# Minibinder variants against an alphaproteobacterial AMP-binding enzyme

The target was an AMP-binding enzyme from Alphaproteobacteria, possibly a single domain of it.

Target sequence: AECDPDGGIRIVDRLKDVIKTGGEWVSSAVLEEYTMLHPSVAEAAFVGMPDDQWGERPFGMIVPREGQEAVLLETIRGHLARYVAEGRLSRYALPDAILTVDALPKTSVGKIDKKAIRAHLKAMGAL

Starting binder: QKVSLQVEPEPRIIRRAALLAAAIFYRAYKSAESEEDRREAREYFEEFLRLYREAEEAERREQQ

Co-folded model of the target and the binder:
């Protein structure tokens, strides 16, 4: 990508982490940040799940914090609804599904490998 | 067990979420470093693939 020292690289990185749903662009990073504010959430990652009607819908991968109550879909949706009411998050950002796991897969530098996950889904015919 | 897929109760949504979950565990299976982790990942992959197929059939029935 052509690189303006600060702006171009950051813009390209944000576009790679965007979920396009219902004609809107939802930042997975913002969604993850707000989700991780919930006391029962240790880590969160969101990816776009293909949807024939909406393009994509948010799918959340959640690592629950040890010693906390189970994290239910309504727990996450209810928590995020506050930010929607405050105009800080699109209502289309509320996820349709979450997967609770013990640990999120990481790259060699500790980042969740969303690109590999999406590529595998395409190879399986899921995207 | 701590792995759980929770999804809106609509076959179309369940189908897509189950396939994504299956893909996540298939990758975990391919990259597992211990036999125990590999076995666990395979079991979840198969479970979610089964859910995917059930949701796919349910979705077809709703389109009649």
């Amino acid at each position: 990508a052509e690189c303006d020292p600060d702006g171009g690289i950051r813009i390209v990185d944000r576009l790679k982490d965007v979920i396009k749903t219902g004609g809107e662009w939802v930042s997975s990073a913002v969604l993850e940040e707000y989700t991780m504010l919930h006391p029962s959430v240790a880590e969160a990652a969101f990816v776009g799940m293909p949807d024939d009607q909406w393009g994509e819908r948010p799918f959340g991968m959640i690592v629950p914090r040890e010693g906390q109550e189970a994290v239910l879909l309504e727990t996450i949706r209810g928590h995020l609804a506050r930010y929607v009411a405050e105009g800080r998050l699109s209502r289309y950002a509320l996820p349709d599904a979450i997967l609770t796991v013990d640990a999120l897969p990481k790259t060699s530098v500790g980042k969740i490998d969303k690109k590999a996950i999406r590529a595998h889904l395409k190879a399986m015919g899921a995207l | 067990q701590k792995v759980s897929l929770q999804v809106e109760p609509e076959p179309r949504i369940i189908r897509r979420a189950a396939l994504l979950a299956a893909a996540i565990f298939y990758r975990a299976y391919k990259s597992a470093e211990s036999e125990e982790d590999r076995r666990e990942a395979r079991e979840y992959f198969e479970e979610f693939l089964r859910l995917y197929r059930e949701a796919e059939e349910a979705e077809r029935r709703e389109q009649q």

All structures and binding outcomes here were predicted from modelled interfaces, and none was measured.

## V7→Y

In short, V7→Y was predicted to bind far worse than the starting design. V7, on the binder's strand, had packed against A97 on a target strand. The tyrosine variant could not be placed reliably, suggesting that the ring was too large for that spot. The parent was kept.

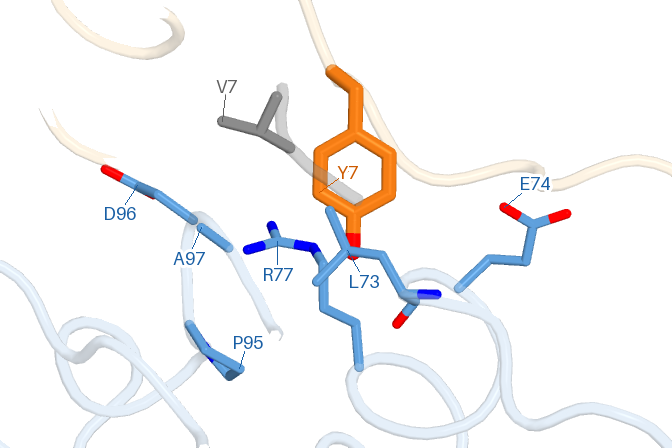
V7→Y laid onto the parent's pose near target L73, D96 and A97, with the old side chain gray, the new one orange and target residues blue. Only one of the repeated predictions is pictured each time, with dashes for its possible hydrogen bonds; the text follows the consensus of the predictions, so the two can differ.

## K2→F

Under K2→F, predicted binding was worse. K2, in the binder's opening loop, had rested on target D102 and hydrogen-bonded through its backbone to target T100. Phenylalanine packed against target P64, E69, A70 and T100, and its backbone bond went to D102 instead. Binder S4 also lost a bond to T100, so the extra packing may have cost strand alignment. The replacement was dropped.

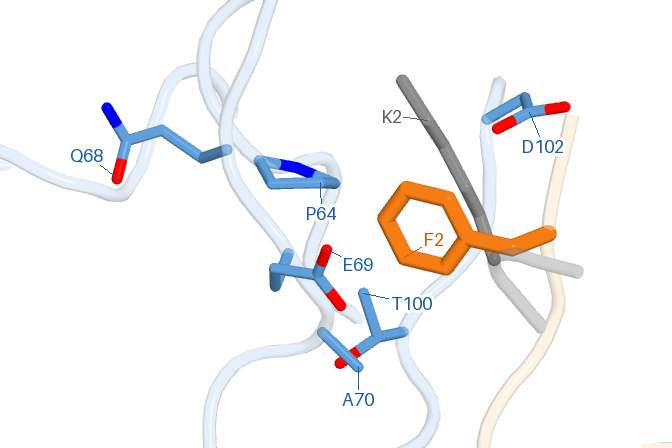
K2→F beside target P64, E69, A70, T100 and D102.

## K2→R, S4→R, E8→N and I13→E

These replacements severely compromised predicted affinity, and no dependable pose emerged. In the parent, S4 and E8 had paired backbone to backbone with target T100 and D96, and E8 had formed a salt bridge with target R77. I13→E put an acid where the binder had touched acidic target D96, a possible source of repulsion, but no single cause was isolated. The parent stood.

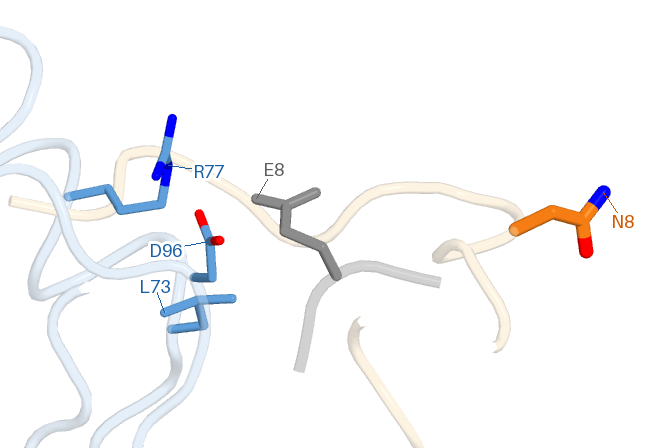
E8→N laid onto the parent's pose near target L73, R77 and D96.

## R12→M, I13→S, A17→G and L20→I

The computed verdict on this set was far worse. All lay in the binder's first helix, where R12 had formed a salt bridge with target D51, I13 had touched target D96, and A17 and L20 had packed on target F59. The variant had no trustworthy pose. Glycine and isoleucine might have weakened the helix or its fit against F59, though the effects could not be separated. None was kept.

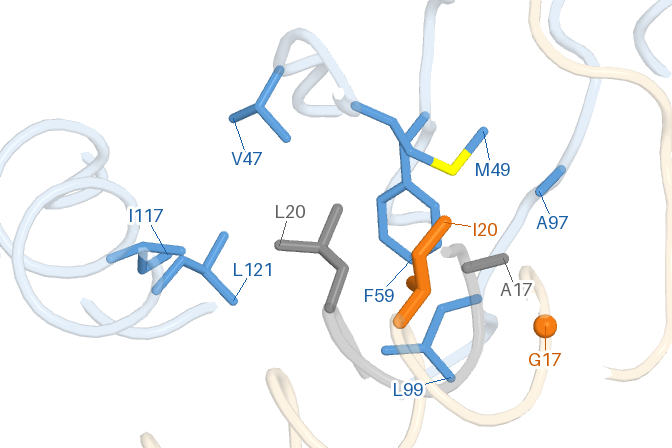
L20→I and A17→G laid onto the parent's pose near target V47, M49, F59 and L121.

## K30→E

With K30→E, modelled binding was better. K30, in the first helix, had made no lasting contact, whereas glutamate hydrogen-bonded to H120 on a target helix. Binder L19 and A23 gained packing on target M124, and L20 on target V47, although R16 lost its salt bridge to target D51 and I13 its packing on target D96. A carboxylate suits a histidine partner and may have seated the helix more closely. This variant became the parent.

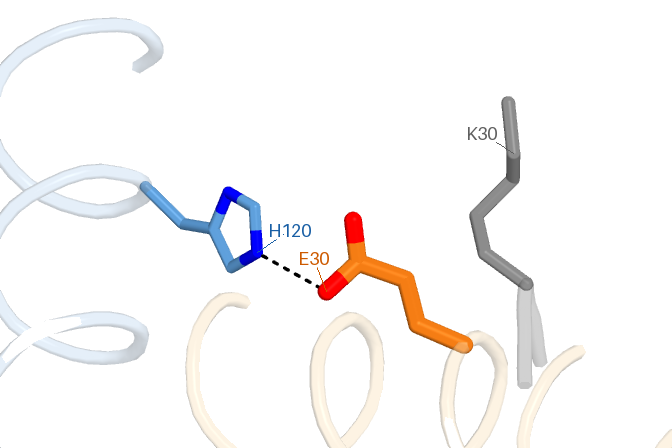
K30→E beside target H120.

## Q6→A, E8→N, L20→F and Y26→W

This combination sharply reduced predicted affinity. Alanine lost the hydrogen bonds that Q6 had made to the backbone of target V71, L73 and I98. F20 reached further across the target, to G48, P50 and I112, but left L121, while W26 kept target H120 and lost M124. N8 made no lasting contact. The pose shifted, perhaps because a loosened strand and bulkier helix no longer fitted together. The parent was retained.

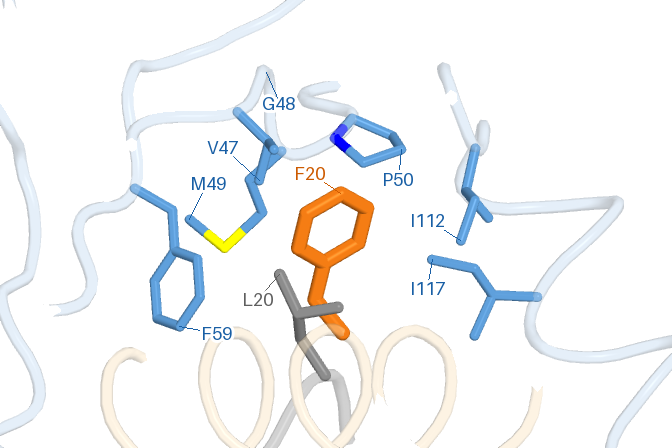
L20→F among target V47, M49, P50, F59, I112 and I117.

## E8→N

E8→N alone was predicted to be roughly neutral. In this parent, the loop glutamate only grazed target L73 and D96, and asparagine did the same. The charge therefore seemed dispensable, and E8→N was unlikely to explain the preceding variant's decline by itself. It was not carried forward.

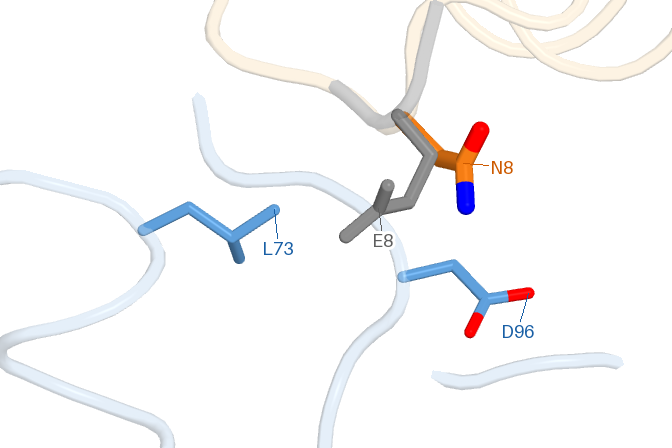
E8→N beside target L73 and D96.

## L19→S

Under L19→S, binding was computed to be worse. The helix leucine had packed on target L121 and M124, whereas serine touched only target A126. Binder L20 and I24 also lost contact with target V47 and I117, respectively. A small polar side chain probably covered this hydrophobic patch poorly. L19 stayed.

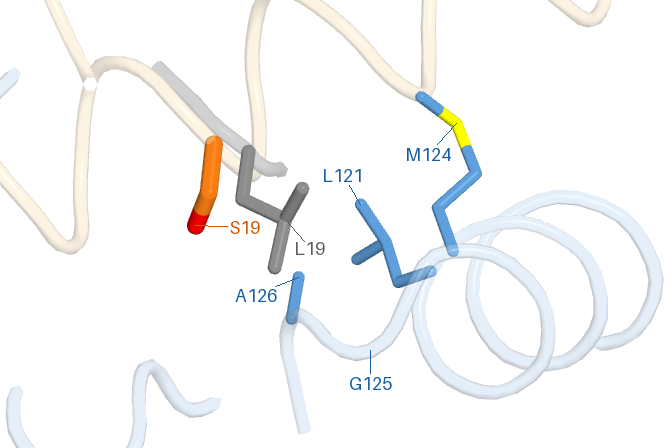
L19→S near target L121, M124, G125 and A126.

## A21→M

The A21→M replacement badly compromised predicted affinity. A21 had sat on the first helix directly against target L99, and the methionine variant found no reliable pose. There was probably room for little more than a methyl group between the helix and the target's sheet. Alanine was kept.

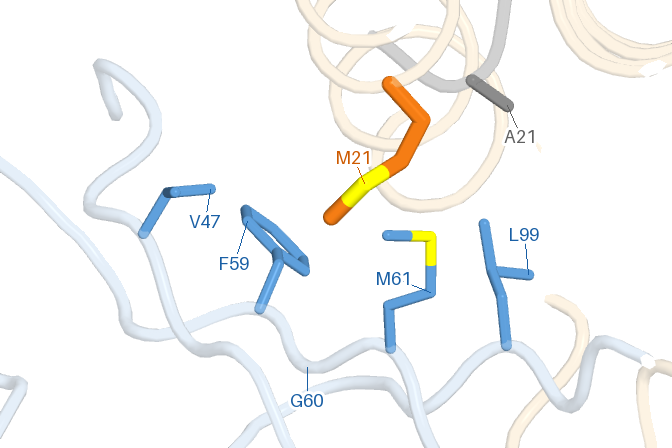
A21→M near target V47, F59, M61 and L99.

## Y44→D

Y44→D came out far worse in the prediction. Neither residue, on the binder's second helix, made lasting contact with the target, so direct contacts did not explain the result. Elsewhere, S4, L5 and Q6 lost interactions with target T100, F59 and V71, respectively. The tyrosine may have supported the binder's own fold and so positioned its strand. The parent stood.

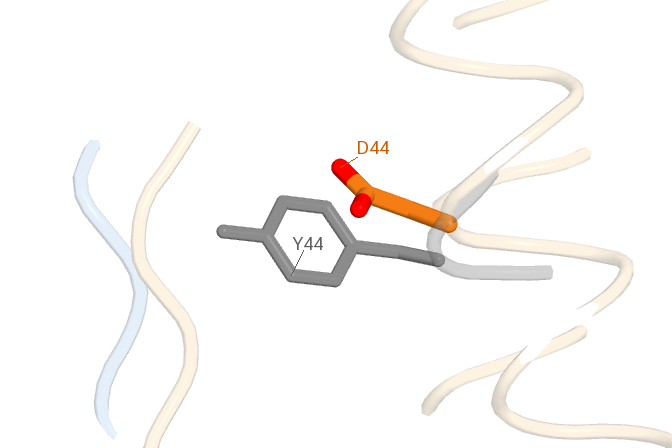
Y44→D, with no target residue close enough to be drawn.

## L5→D, Q6→M, I13→F and F48→L

With these replacements, predicted binding was far worse, and the binder could not be placed with confidence. L5 had packed on target F59 and L99, and F48, from the second helix, on L99 too. Burying aspartate there would be costly, and methionine lacks the amide with which Q6 had bonded to the target's backbone. Either was a plausible cause, but neither was isolated. The set was discarded.

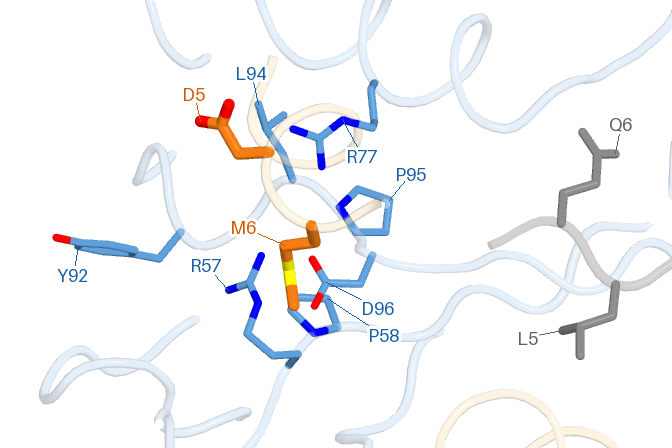
Q6→M and L5→D laid onto the parent's pose near target R57, P58, R77 and D96.

## R12→D

The R12→D replacement left predicted affinity about unchanged. R12, early in the first helix, had formed a salt bridge with target D51, and aspartate put a like charge there instead. Tolerance of this reversal suggested that the bridge contributed little, perhaps because water screened it. The parent kept R12.

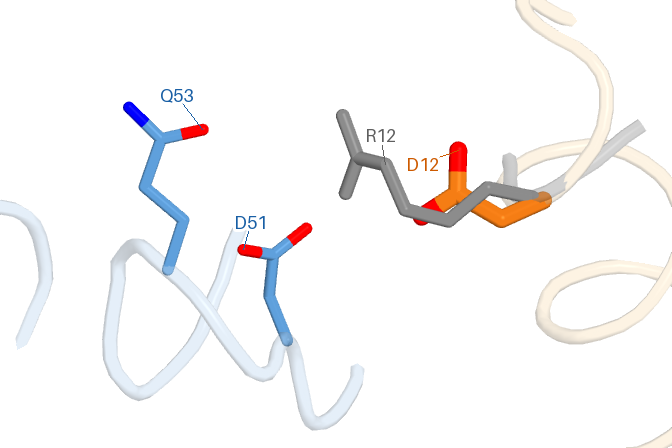
R12→D beside target D51 and Q53.

## V7→S

In sum, V7→S was predicted to be far worse. Serine lost valine's packing on target A97, the pose shifted, and binder S4, L5 and Q6 all lost interactions along the strand. Taken with V7→Y, this suggested that the position needed a closely fitting hydrophobic side chain, neither smaller nor larger. V7 was retained.

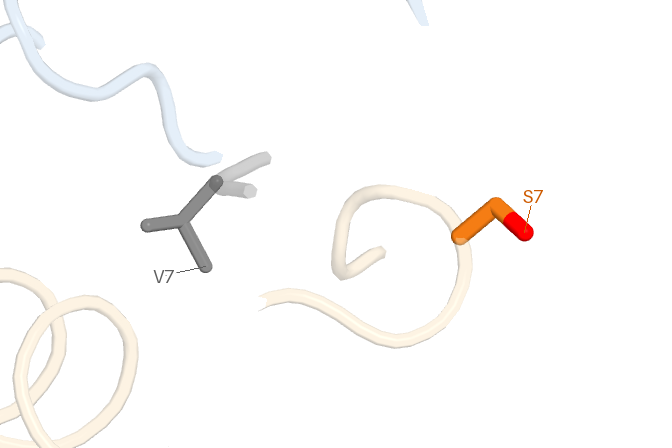
V7→S with the parent laid onto the variant's pose and no target residue close enough to be drawn.

## K2→N, S4→R, Y26→M and A28→M

Under these replacements, predicted binding was better. Where K2 had only brushed target T100 and D102, N2 hydrogen-bonded to both. R4 kept serine's backbone bonds to T100, and M26 kept tyrosine's packing on target H120 and M124. A28 had scarcely reached target P105, but M28 packed on it and on V101, while binder R27 gained a bond to the backbone of target K106.

The added polar bonds and hydrophobic coverage could both have helped, so no single replacement could be credited. The whole set entered the new parent.

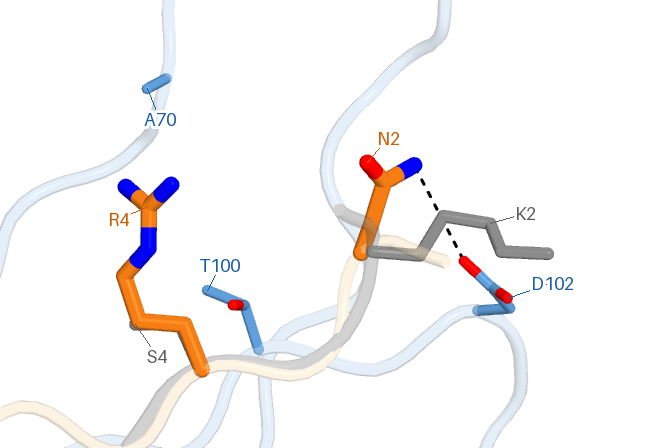
S4→R and K2→N near target A70, T100 and D102.

## R4→S, V7→I, A23→L and E30→F

This set greatly weakened modelled affinity. S4 stayed paired with the backbone of target T100 but lost its other bond to that residue, and I7 still packed on target A97. L23 lost alanine's contact with target M124, and F30 gave up the hydrogen bond to target H120. Binder L20, I24 and R27 also lost packing, consistent with added bulk lifting the helix, though the cause was not isolated. The parent was unchanged.

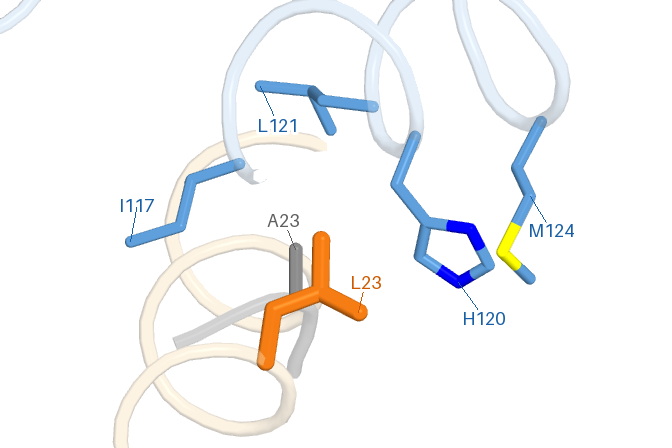
A23→L near target I117, H120, L121 and M124.

## Q1→Y, R4→Q, A23→E and F45→L

The predicted result of these replacements was worse binding. Y1 made no lasting contact, and Q4 preserved the backbone bonds to target T100. A23 had nestled against target H120, L121 and M124, but glutamate only skimmed other residues, including I112 and I117. On the second helix, L45 lost phenylalanine's packing on M124. Poorer coverage of the target's hydrophobic helix face was a plausible explanation. None was adopted.

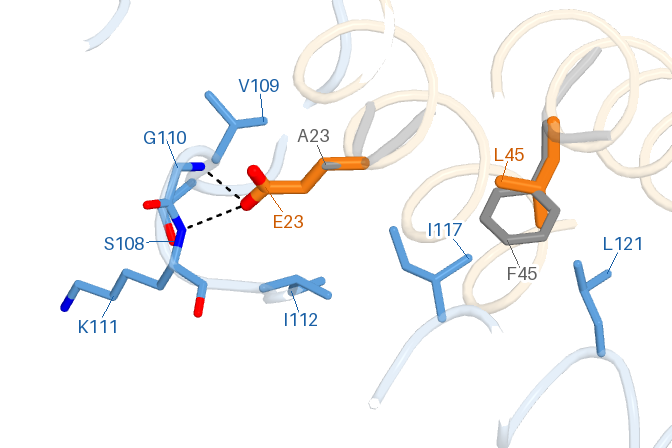
A23→E and F45→L near target V109, I112, I117 and L121, with the parent laid onto the variant's pose.

## N2→L, R4→N, A21→W and R27→T

With this combination, computed binding was far worse. L2 and N4 retained only backbone-to-backbone bonds, with target D102 and T100. W21 packed on target V47, G60 and M61 instead of L99, and the pose shifted, in keeping with limited room at that position. T27 touched target I112 but lost arginine's salt bridge to target D113 and its bond to the K106 backbone. Any of these could have contributed, and the parent stood.

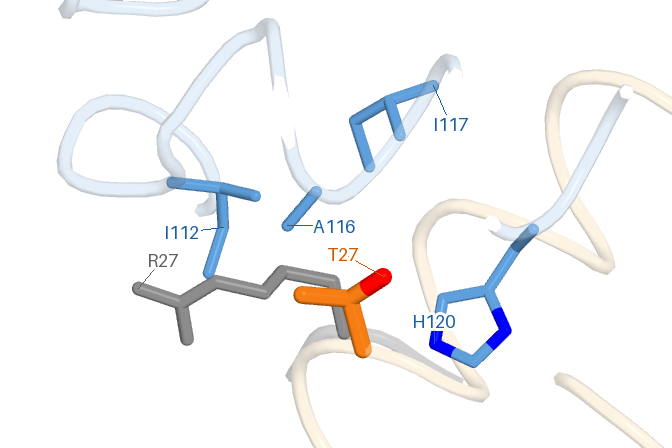
R27→T near target I112, A116, I117 and H120, with the parent laid onto the variant's pose.

## V7→D, R16→V, I24→L and E30→R

These replacements heavily compromised predicted affinity and left no credible pose. They put a charge at the V7 packing site and removed the side chains that had bonded to the target: R16 to P50 and D52, and E30 to H120. They also reshaped I24, which had packed on target F59, M61, L99, P105 and I117. Their separate effects were unknown, and the set was dropped.

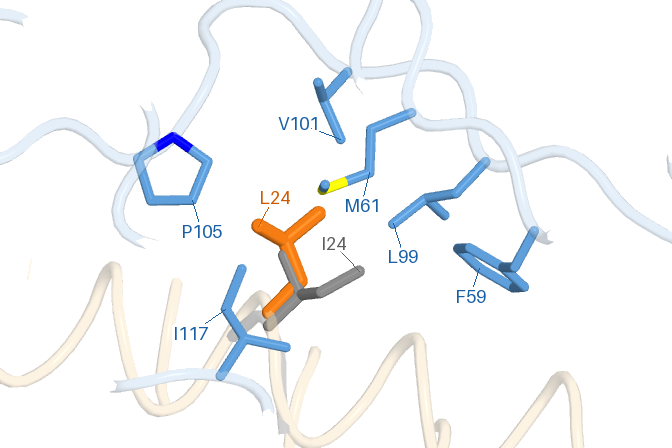
I24→L laid onto the parent's pose among target F59, M61, L99, P105 and I117.

## The resulting design

The best design carried K2→N, S4→R, Y26→M, A28→M and K30→E. It had a confidently modelled interface and was predicted to bind far better than the start.

Final binder: QNVRLQVEPEPRIIRRAALLAAAIFMRMYESAESEEDRREAREYFEEFLRLYREAEEAERREQQ

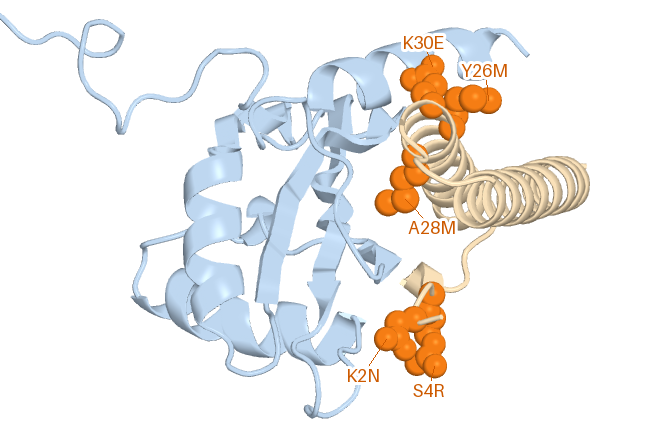
The final complex, with the target pale blue, the binder pale orange and side chains that differ from the start as orange spheres.

## What the predictions favored

The predictions favored a binder strand paired with target I98 and T100, with L5 against target F59 and L99, Q6 bonding to the backbone of target V71 and L73, and valine at position 7 against target A97. Beside it, the first helix covered a hydrophobic surface with L19, L20, I24 and F25, while alanines at 17, 21 and 23 appeared to allow a close approach. From the second helix, F45 and F48 reached target M124 and L99.

At the edges, glutamate at 30 was favored opposite target H120. Binder R16 and R27 paired with target D52 and D113, and N2 and M28 added contacts in an improved variant, though none of these was tested alone. The charges at binder positions 8 and 12 seemed to matter little.

The predictions argued against serine or tyrosine at 7, phenylalanine at 2, serine at 19, bulk at 21 and, less certainly, bulk or charge at 23. They also disfavored aspartate in place of Y44, which seemed to support the interface without touching the target.